Student: Here are the two sequences.

Target, an acyl carrier protein from Actinomycetes: MKAIDLDSLIEILIEHGERDEDMDDELTAEQRDVPLADLGFDSLGVFNATVRISEQYGVEIPYDDVVQAKTLDDIVTVVNKTLATQGN

Starting nanobody, numbered sequentially along the chain: QVQLVQSGGGLVQAGGSLRLSCAASVRISSINMMGWYRQAPGKQRELVADILRSGGTIYADSGKGRFTISRDNAKNTVYLQMNRLKPEDTAVYYCHAFWMDDEVSEAWGQGTQVTVSS

Folding the sequences together gives this model.
Amino acid sequence: MKAIDLDSLIEILIEHGERDEDMDDELTAEQRDVPLADLGFDSLGVFNATVRISEQYGVEIPYDDVVQAKTLDDIVTVVNKTLATQGN
Amino acid sequence: QVQLVQSGGGLVQAGGSLRLSCAASVRISSINMMGWYRQAPGKQRELVADILRSGGTIYADSGKGRFTISRDNAKNTVYLQMNRLKPEDTAVYYCHAFWMDDEVSEAWGQGTQVTVSS
Repeated sequence: MKAIDLDSLIEILIEHGERDEDMDDELTAEQRDVPLADLGFDSLGVFNATVRISEQYGVEIPYDDVVQAKTLDDIVTVVNKTLATQGN
Repeated sequence: QVQLVQSGGGLVQAGGSLRLSCAASVRISSINMMGWYRQAPGKQRELVADILRSGGTIYADSGKGRFTISRDNAKNTVYLQMNRLKPEDTAVYYCHAFWMDDEVSEAWGQGTQVTVSS
């Protein structure tokens, strides 16, 4: 049984999230409540990261849940609830 | 231990409205997701609505457009506003909290009966 943490999510977002190229600050877990748009991510980038997470953890994260996630904390929450309910 | 105490509910005619309330024993700003589930006799418990810590909301199709989840951090309470109620909305409604410390945790309220008469 595995839960994703903020640091793991950040690594995936950096690799797959299509961050705004004008953003040059380091992404950290302390920004957990900062809106994703303010961190340089749009909905497509967030969705791509959640597809990667779905593949890595063997679960299906509902698109409708992902589009409601506005912060890093929200994504971690949606992913971990999915993992807990789908039982990977 | 997180305790969830529900209020509201009852009997209402079709087309009517009810508001359910759920007060938490801890600050709800520390809970990652709160929501409402329902269970009709002979059916599995199903999601009605969730609200994320950021305020993002997730609705099941059955109540979409008629139900609104909201929260008031100052009152430490989550609400479900149910409008245009139908007999098929009759069920026991449960408040739910989901949070992550070192592990995933959840808590459930005691349940409240909602009965919608035609």

Where do they meet?

Tutor: Mainly on the target's helices, at D64, D65, Q68, D73, D74 and the stretch from V76 to K81. The binder's CDR2 sets L52 against target Q68, D74, T77 and V78, while R53 forms salt bridges with target D33 and D73. In CDR1, N32 hydrogen-bonds to target D73, and in CDR3, F98 and M100 lie near target N80. All structures and binding effects here are computed estimates that only experiments could confirm.

Student: Each step changes the binder's template, meaning the best design so far. How does L52S+R53D+H96D+M100F fare?

Tutor: It comes out far behind in the prediction, with no reliable pose. Serine probably cannot replace L52's packing, and D53 would put an acid where arginine paired with the target's acids.

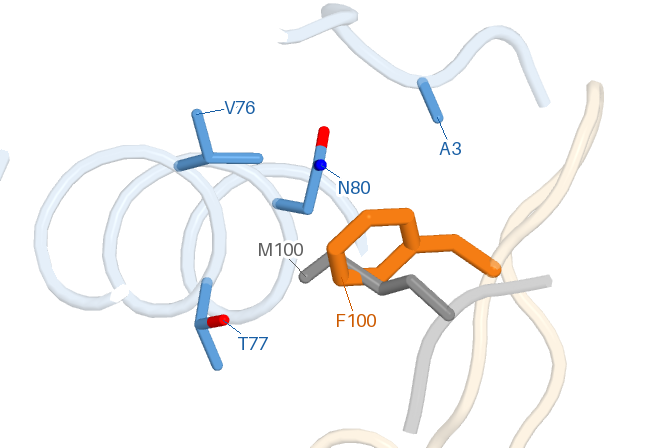
M100F near target V76, T77 and N80, with the old side chain gray, the new one orange and target residues blue. The close-ups each come from a single predicted structure, whose polar contacts are dashed; the text counts only contacts that most of the models share.

Student: Step two is N32W+L52I+G56N+F98Y.

Tutor: The prediction puts it far behind, and the binding position is uncertain. Tryptophan is much bulkier than the asparagine that bonded to target D73, but I can't single out a cause.

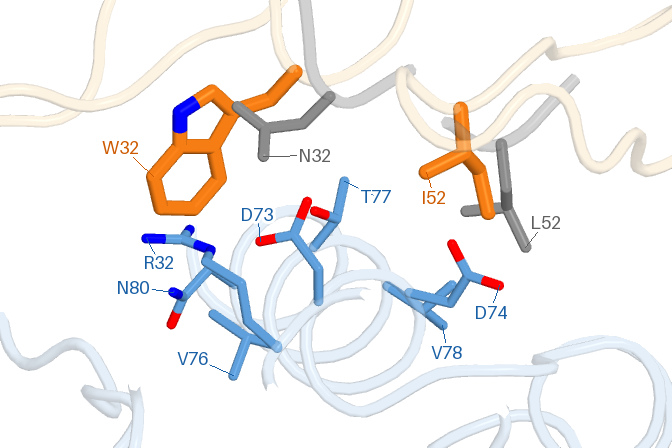
L52I and N32W near target D73, D74, T77 and V78.

Student: What about L52P+I58V, both in CDR2?

Tutor: That pair comes out far behind. V58 keeps the packing against target D65 and Q68 and adds D64, but P52 only grazes target D74. The lost leucine contacts look like the greater cost.

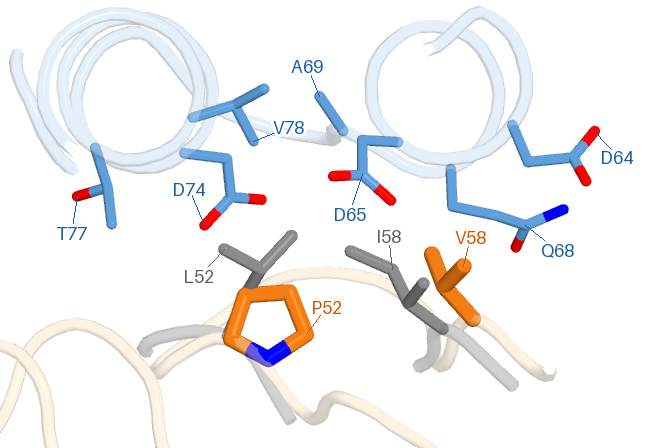
L52P and I58V near target D65, Q68 and D74.

Student: And L52R+S54N+H96L+F98Y?

Tutor: Far behind in the prediction, without a dependable pose. Arginine might seem suited to an acidic target, but L52 lies partly against target T77 and V78, where a charge may be hard to bury.

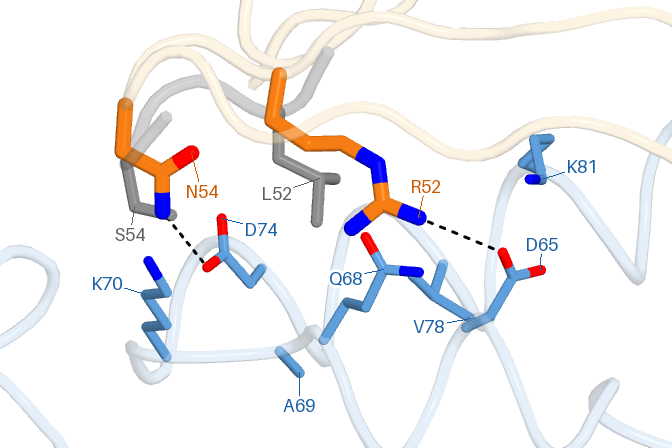
L52R and S54N near target Q68, D74 and V78.

Student: Step five pairs S54G in CDR2 with M100T in CDR3.

Tutor: This comes out ahead in the prediction and becomes the template. G54 keeps only the backbone hydrogen bond to target D74, and T100 retains target N80 while leaving V76 and T77. Elsewhere, the binder's T57 backbone bonds to target Q68 and its V104 meets target A84. The smaller side chains may let the loops settle better.

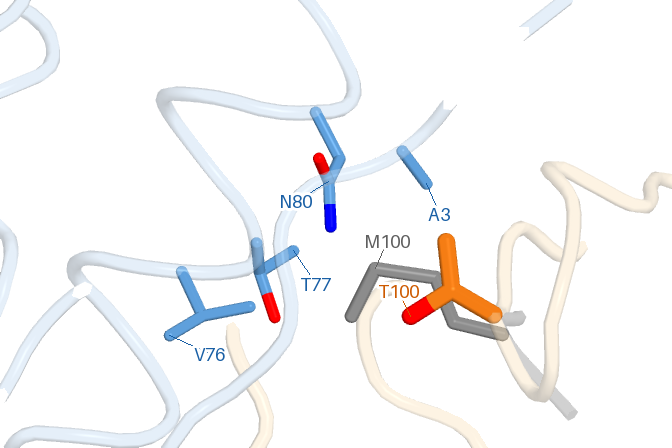
M100T near target V76, T77 and N80.

Student: How does M33L+G56S+W99L+V104P do?

Tutor: It also comes out ahead, and all four changes carry forward. Where glycine hardly reached the target, S56 packs against Q68 and hydrogen-bonds to its backbone, though the binder's T57 loses its bond. L33 keeps methionine's contacts, position 99 still has no steady partner, and P104 trades target A84 for A3. The binder's T100 now bonds to target N80, and its D101 pairs with target R32 despite lying near target D73. These polar gains may explain the result, but no change is isolated.

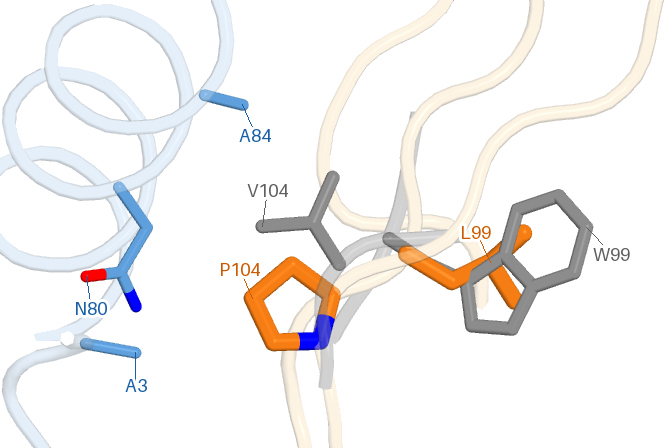
V104P and W99L, with target A3, N80 and A84.

Student: Step seven is L52I+R53L.

Tutor: In the prediction it comes out far behind, and the pose shifts. Of leucine's target partners, I52 keeps only D74, while L53 loses the salt bridge to target D33. The binder's N32 also leaves target D73. Isoleucine is as hydrophobic as leucine but branches nearer the backbone, so shape may matter.

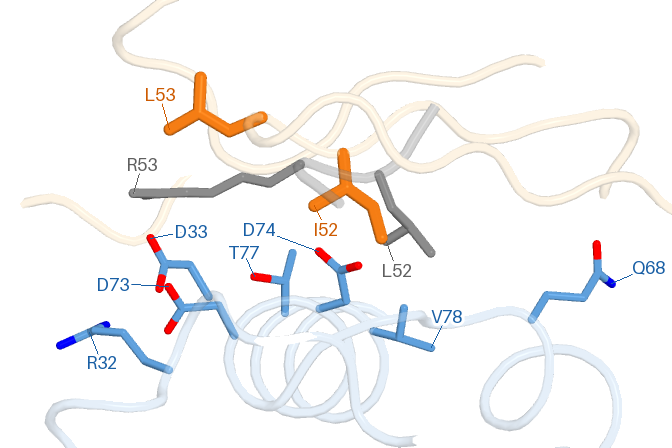
L52I and R53L near target D33, D74 and T77.

Student: What happens with G54S+I58K?

Tutor: It comes out ahead in the prediction, giving a new template. The restored S54 hydrogen-bonds to target D74 in place of glycine's backbone bond. K58 packs along target D64, D65 and Q68 and forms a salt bridge with D65. Lysine plausibly suits this spot because its long stem packs while its tip pairs with an acid. The binder's D50 also exchanges its salt bridge with target K81 for a hydrogen bond to Q68.

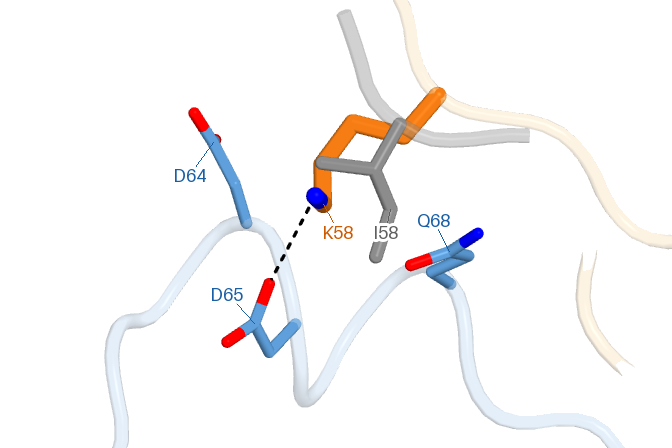
I58K near target D64, D65 and Q68.

Student: Next, S56N+T100Q.

Tutor: That comes out behind. Q100 reaches further, packing on target V76 and T77 and bonding to T77 as well as N80. However, N56 loses serine's bond to the backbone of target Q68, and the binder's D101 parts from target R32. Those losses may outweigh the extra reach.

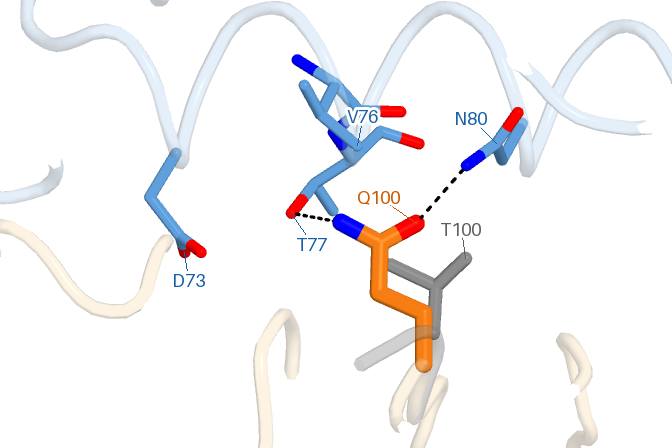
T100Q near target V76, T77 and N80.

Student: Step ten is N32Y+L33I+I51L+S56D.

Tutor: The prediction leaves it far behind, with no trustworthy pose. Tyrosine may crowd the spot beside target D73, and D56 adds negative charge facing an acidic surface. Both are only inferences.

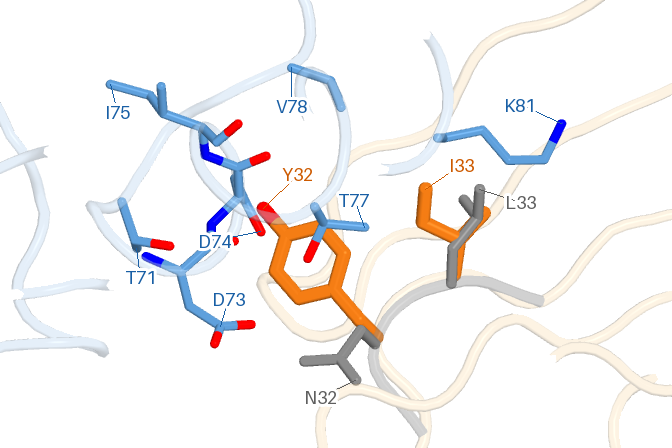
N32Y and L33I, laid onto the template's pose, near target D73, T77 and K81.

Student: How about L52P+R53V+S56T+F98L?

Tutor: This set comes out far behind, in a shifted pose. P52 merely brushes target T77, V53 loses the salt bridge to target D33, and T56 moves from target Q68 to K70 and D74. L98 keeps phenylalanine's contacts with target N80 and K81, so the trouble probably lies in CDR2.

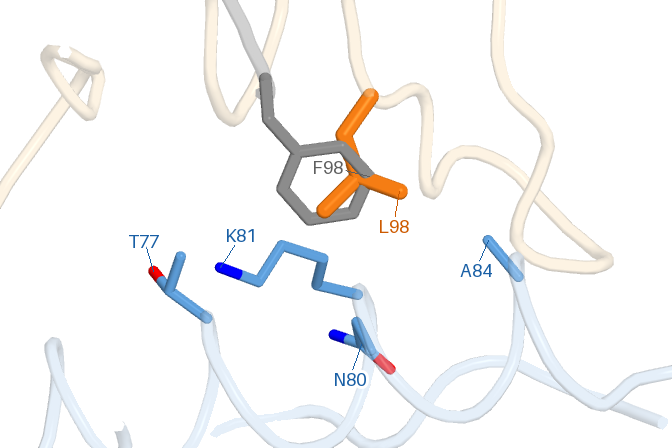
F98L near target N80 and K81.

Student: And L52F+D101K?

Tutor: Far behind in the prediction. F52 touches target D74 and V78 but misses Q68 and T77, and the binder's D50 and S56 lose their bonds to Q68, suggesting the ring fits poorly. K101 escapes the like charge of target D73 but forfeits the salt bridge to target R32.

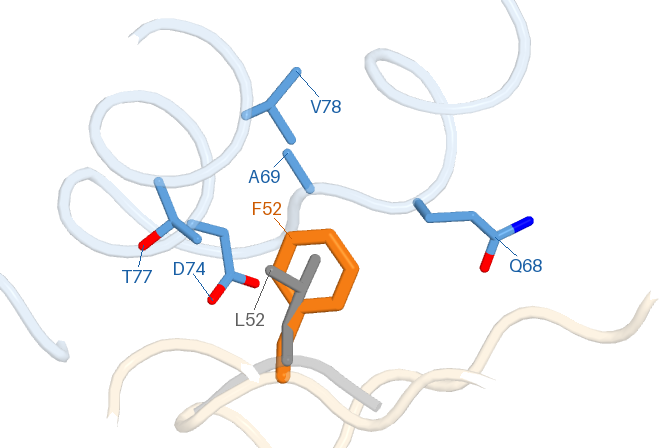
L52F near target Q68, D74, T77 and V78.

Student: Step thirteen is L52K+S54H+S56Q+K58N, all in CDR2.

Tutor: It comes out far behind. H54 still bonds to target D74, but K52 packs against D74 alone, Q56 makes only glancing contact, and N58 loses the salt bridge to target D65. The loop largely lets go of target Q68, a likely reason.

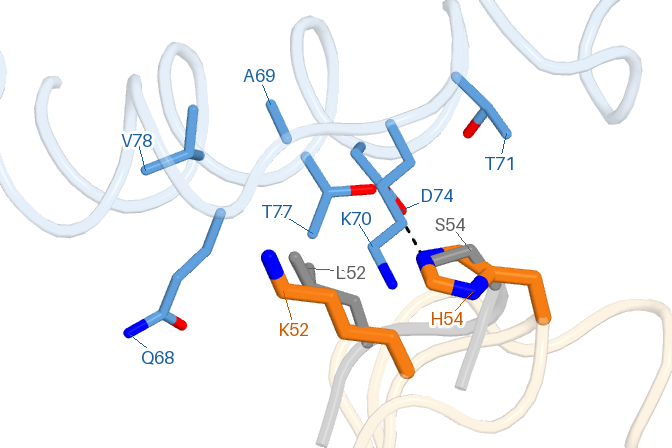
L52K and S54H near target Q68, K70 and D74.

Student: What does R53E+S54G+K58N+T100V do?

Tutor: In the prediction, it comes out far behind. E53 faces target D33 with a like charge, N58 gives up target D65, and G54 leaves target D74. V100 packs on target T77 and N80 but has no hydroxyl to bond with. Since an earlier template carried G54, I suspect the charge changes more.

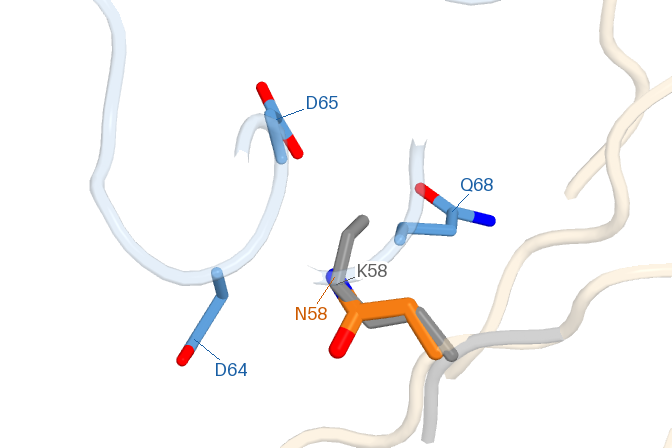
K58N near target D64, D65 and Q68.

Student: Then N32L+L52Y?

Tutor: That pair comes out far behind, and its placement is unresolved. Leucine cannot replace N32's side-chain hydrogen bonding, and tyrosine may be too large for position 52.

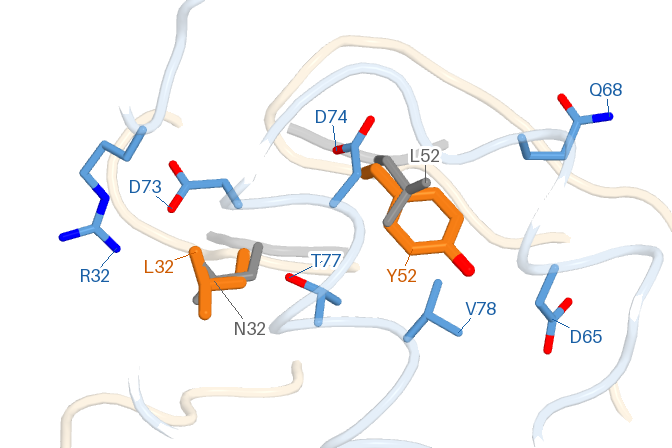
L52Y and N32L near target Q68, D73, D74 and T77.

Student: Step sixteen is L33W+R53S.

Tutor: The prediction has it behind. W33 extends leucine's contact with target K81 to D65, T77 and V78. Yet S53 cannot form the salt bridge to target D33, and the binder's N32 and D101 lose their bonds to target D73 and R32. Broader packing apparently does not compensate.

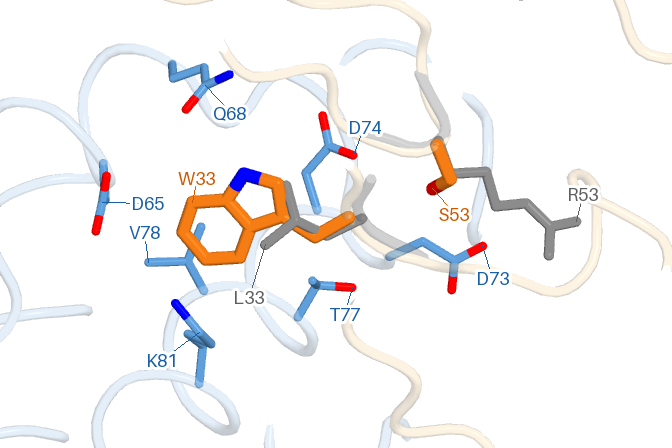
L33W and R53S near target D65, D73, T77 and K81.

Student: What of L33N+L52G+R53Y+T57M?

Tutor: It comes out far behind, with no credible pose to inspect. Glycine removes the side chain that packed at 52, and tyrosine removes the charge at 53. Either could matter.

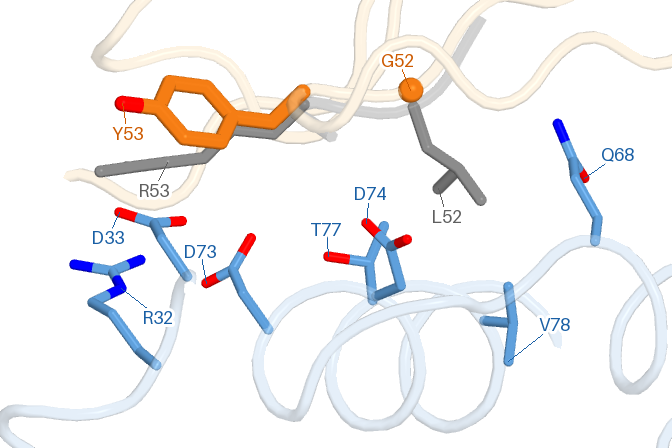
R53Y and L52G, laid onto the template's pose, near target D33, D74 and T77.

Student: And N32A+L52V?

Tutor: It comes out behind in the prediction. A32 still touches target T77 but loses the hydrogen bond to D73. The shorter V52 holds target Q68 and D74 without reaching T77 or V78. The binder's R53 also switches from target D33 to D73.

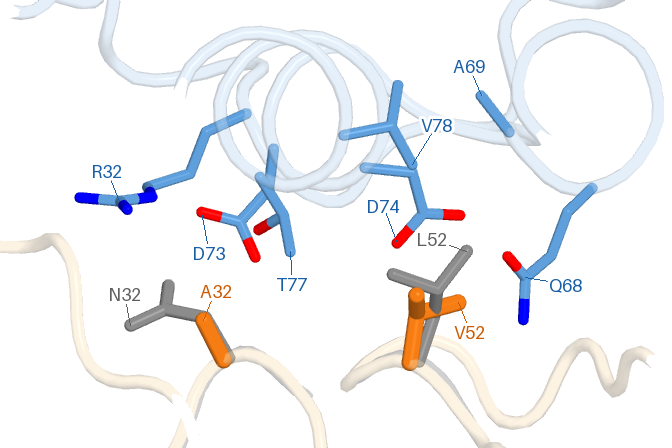
L52V and N32A near target D73, D74, T77 and V78.

Student: Which design is best overall?

Tutor: The template from step eight, which carries M33L+G56S+I58K+W99L+M100T+V104P. It comes out far ahead of the start in the prediction, with a confidently modelled interface.

Its sequence is: QVQLVQSGGGLVQAGGSLRLSCAASVRISSINLMGWYRQAPGKQRELVADILRSGSTKYADSGKGRFTISRDNAKNTVYLQMNRLKPEDTAVYYCHAFLTDDEPSEAWGQGTQVTVSS

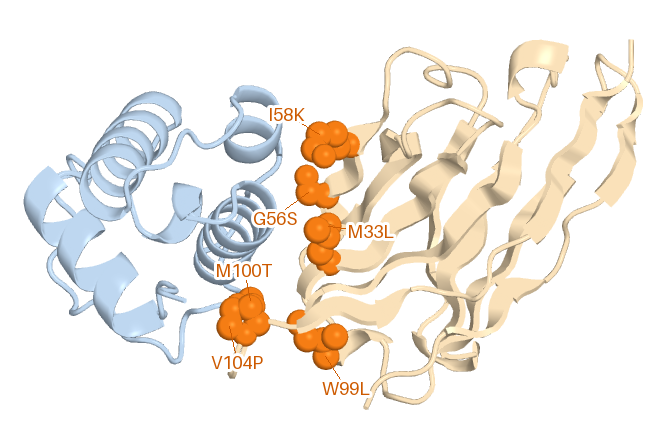
The final complex, with the target pale blue, the binder pale orange and side chains that differ from the start as orange spheres.

Student: So what does this target want from a binder?

Tutor: The predictions favor leucine at binder position 52, packed against target Q68, D74, T77 and V78. Every design replacing it comes out behind, though always with other changes alongside. Around it, they favor positive charges facing acids, with R53 at target D33 and K58 at target D65. They also favor compact hydrogen-bonding side chains: N32 for target D73, S54 for D74, S56 for Q68 and T100 for N80. The binder's L33 and F98 supply hydrophobic packing against target K81, and its D101 pairs with target R32.

What they suggest avoiding is any reshaping of position 52, acidic or neutral replacements at 53, bulk at 32 or 56, and extra packing gained at the cost of those polar bonds.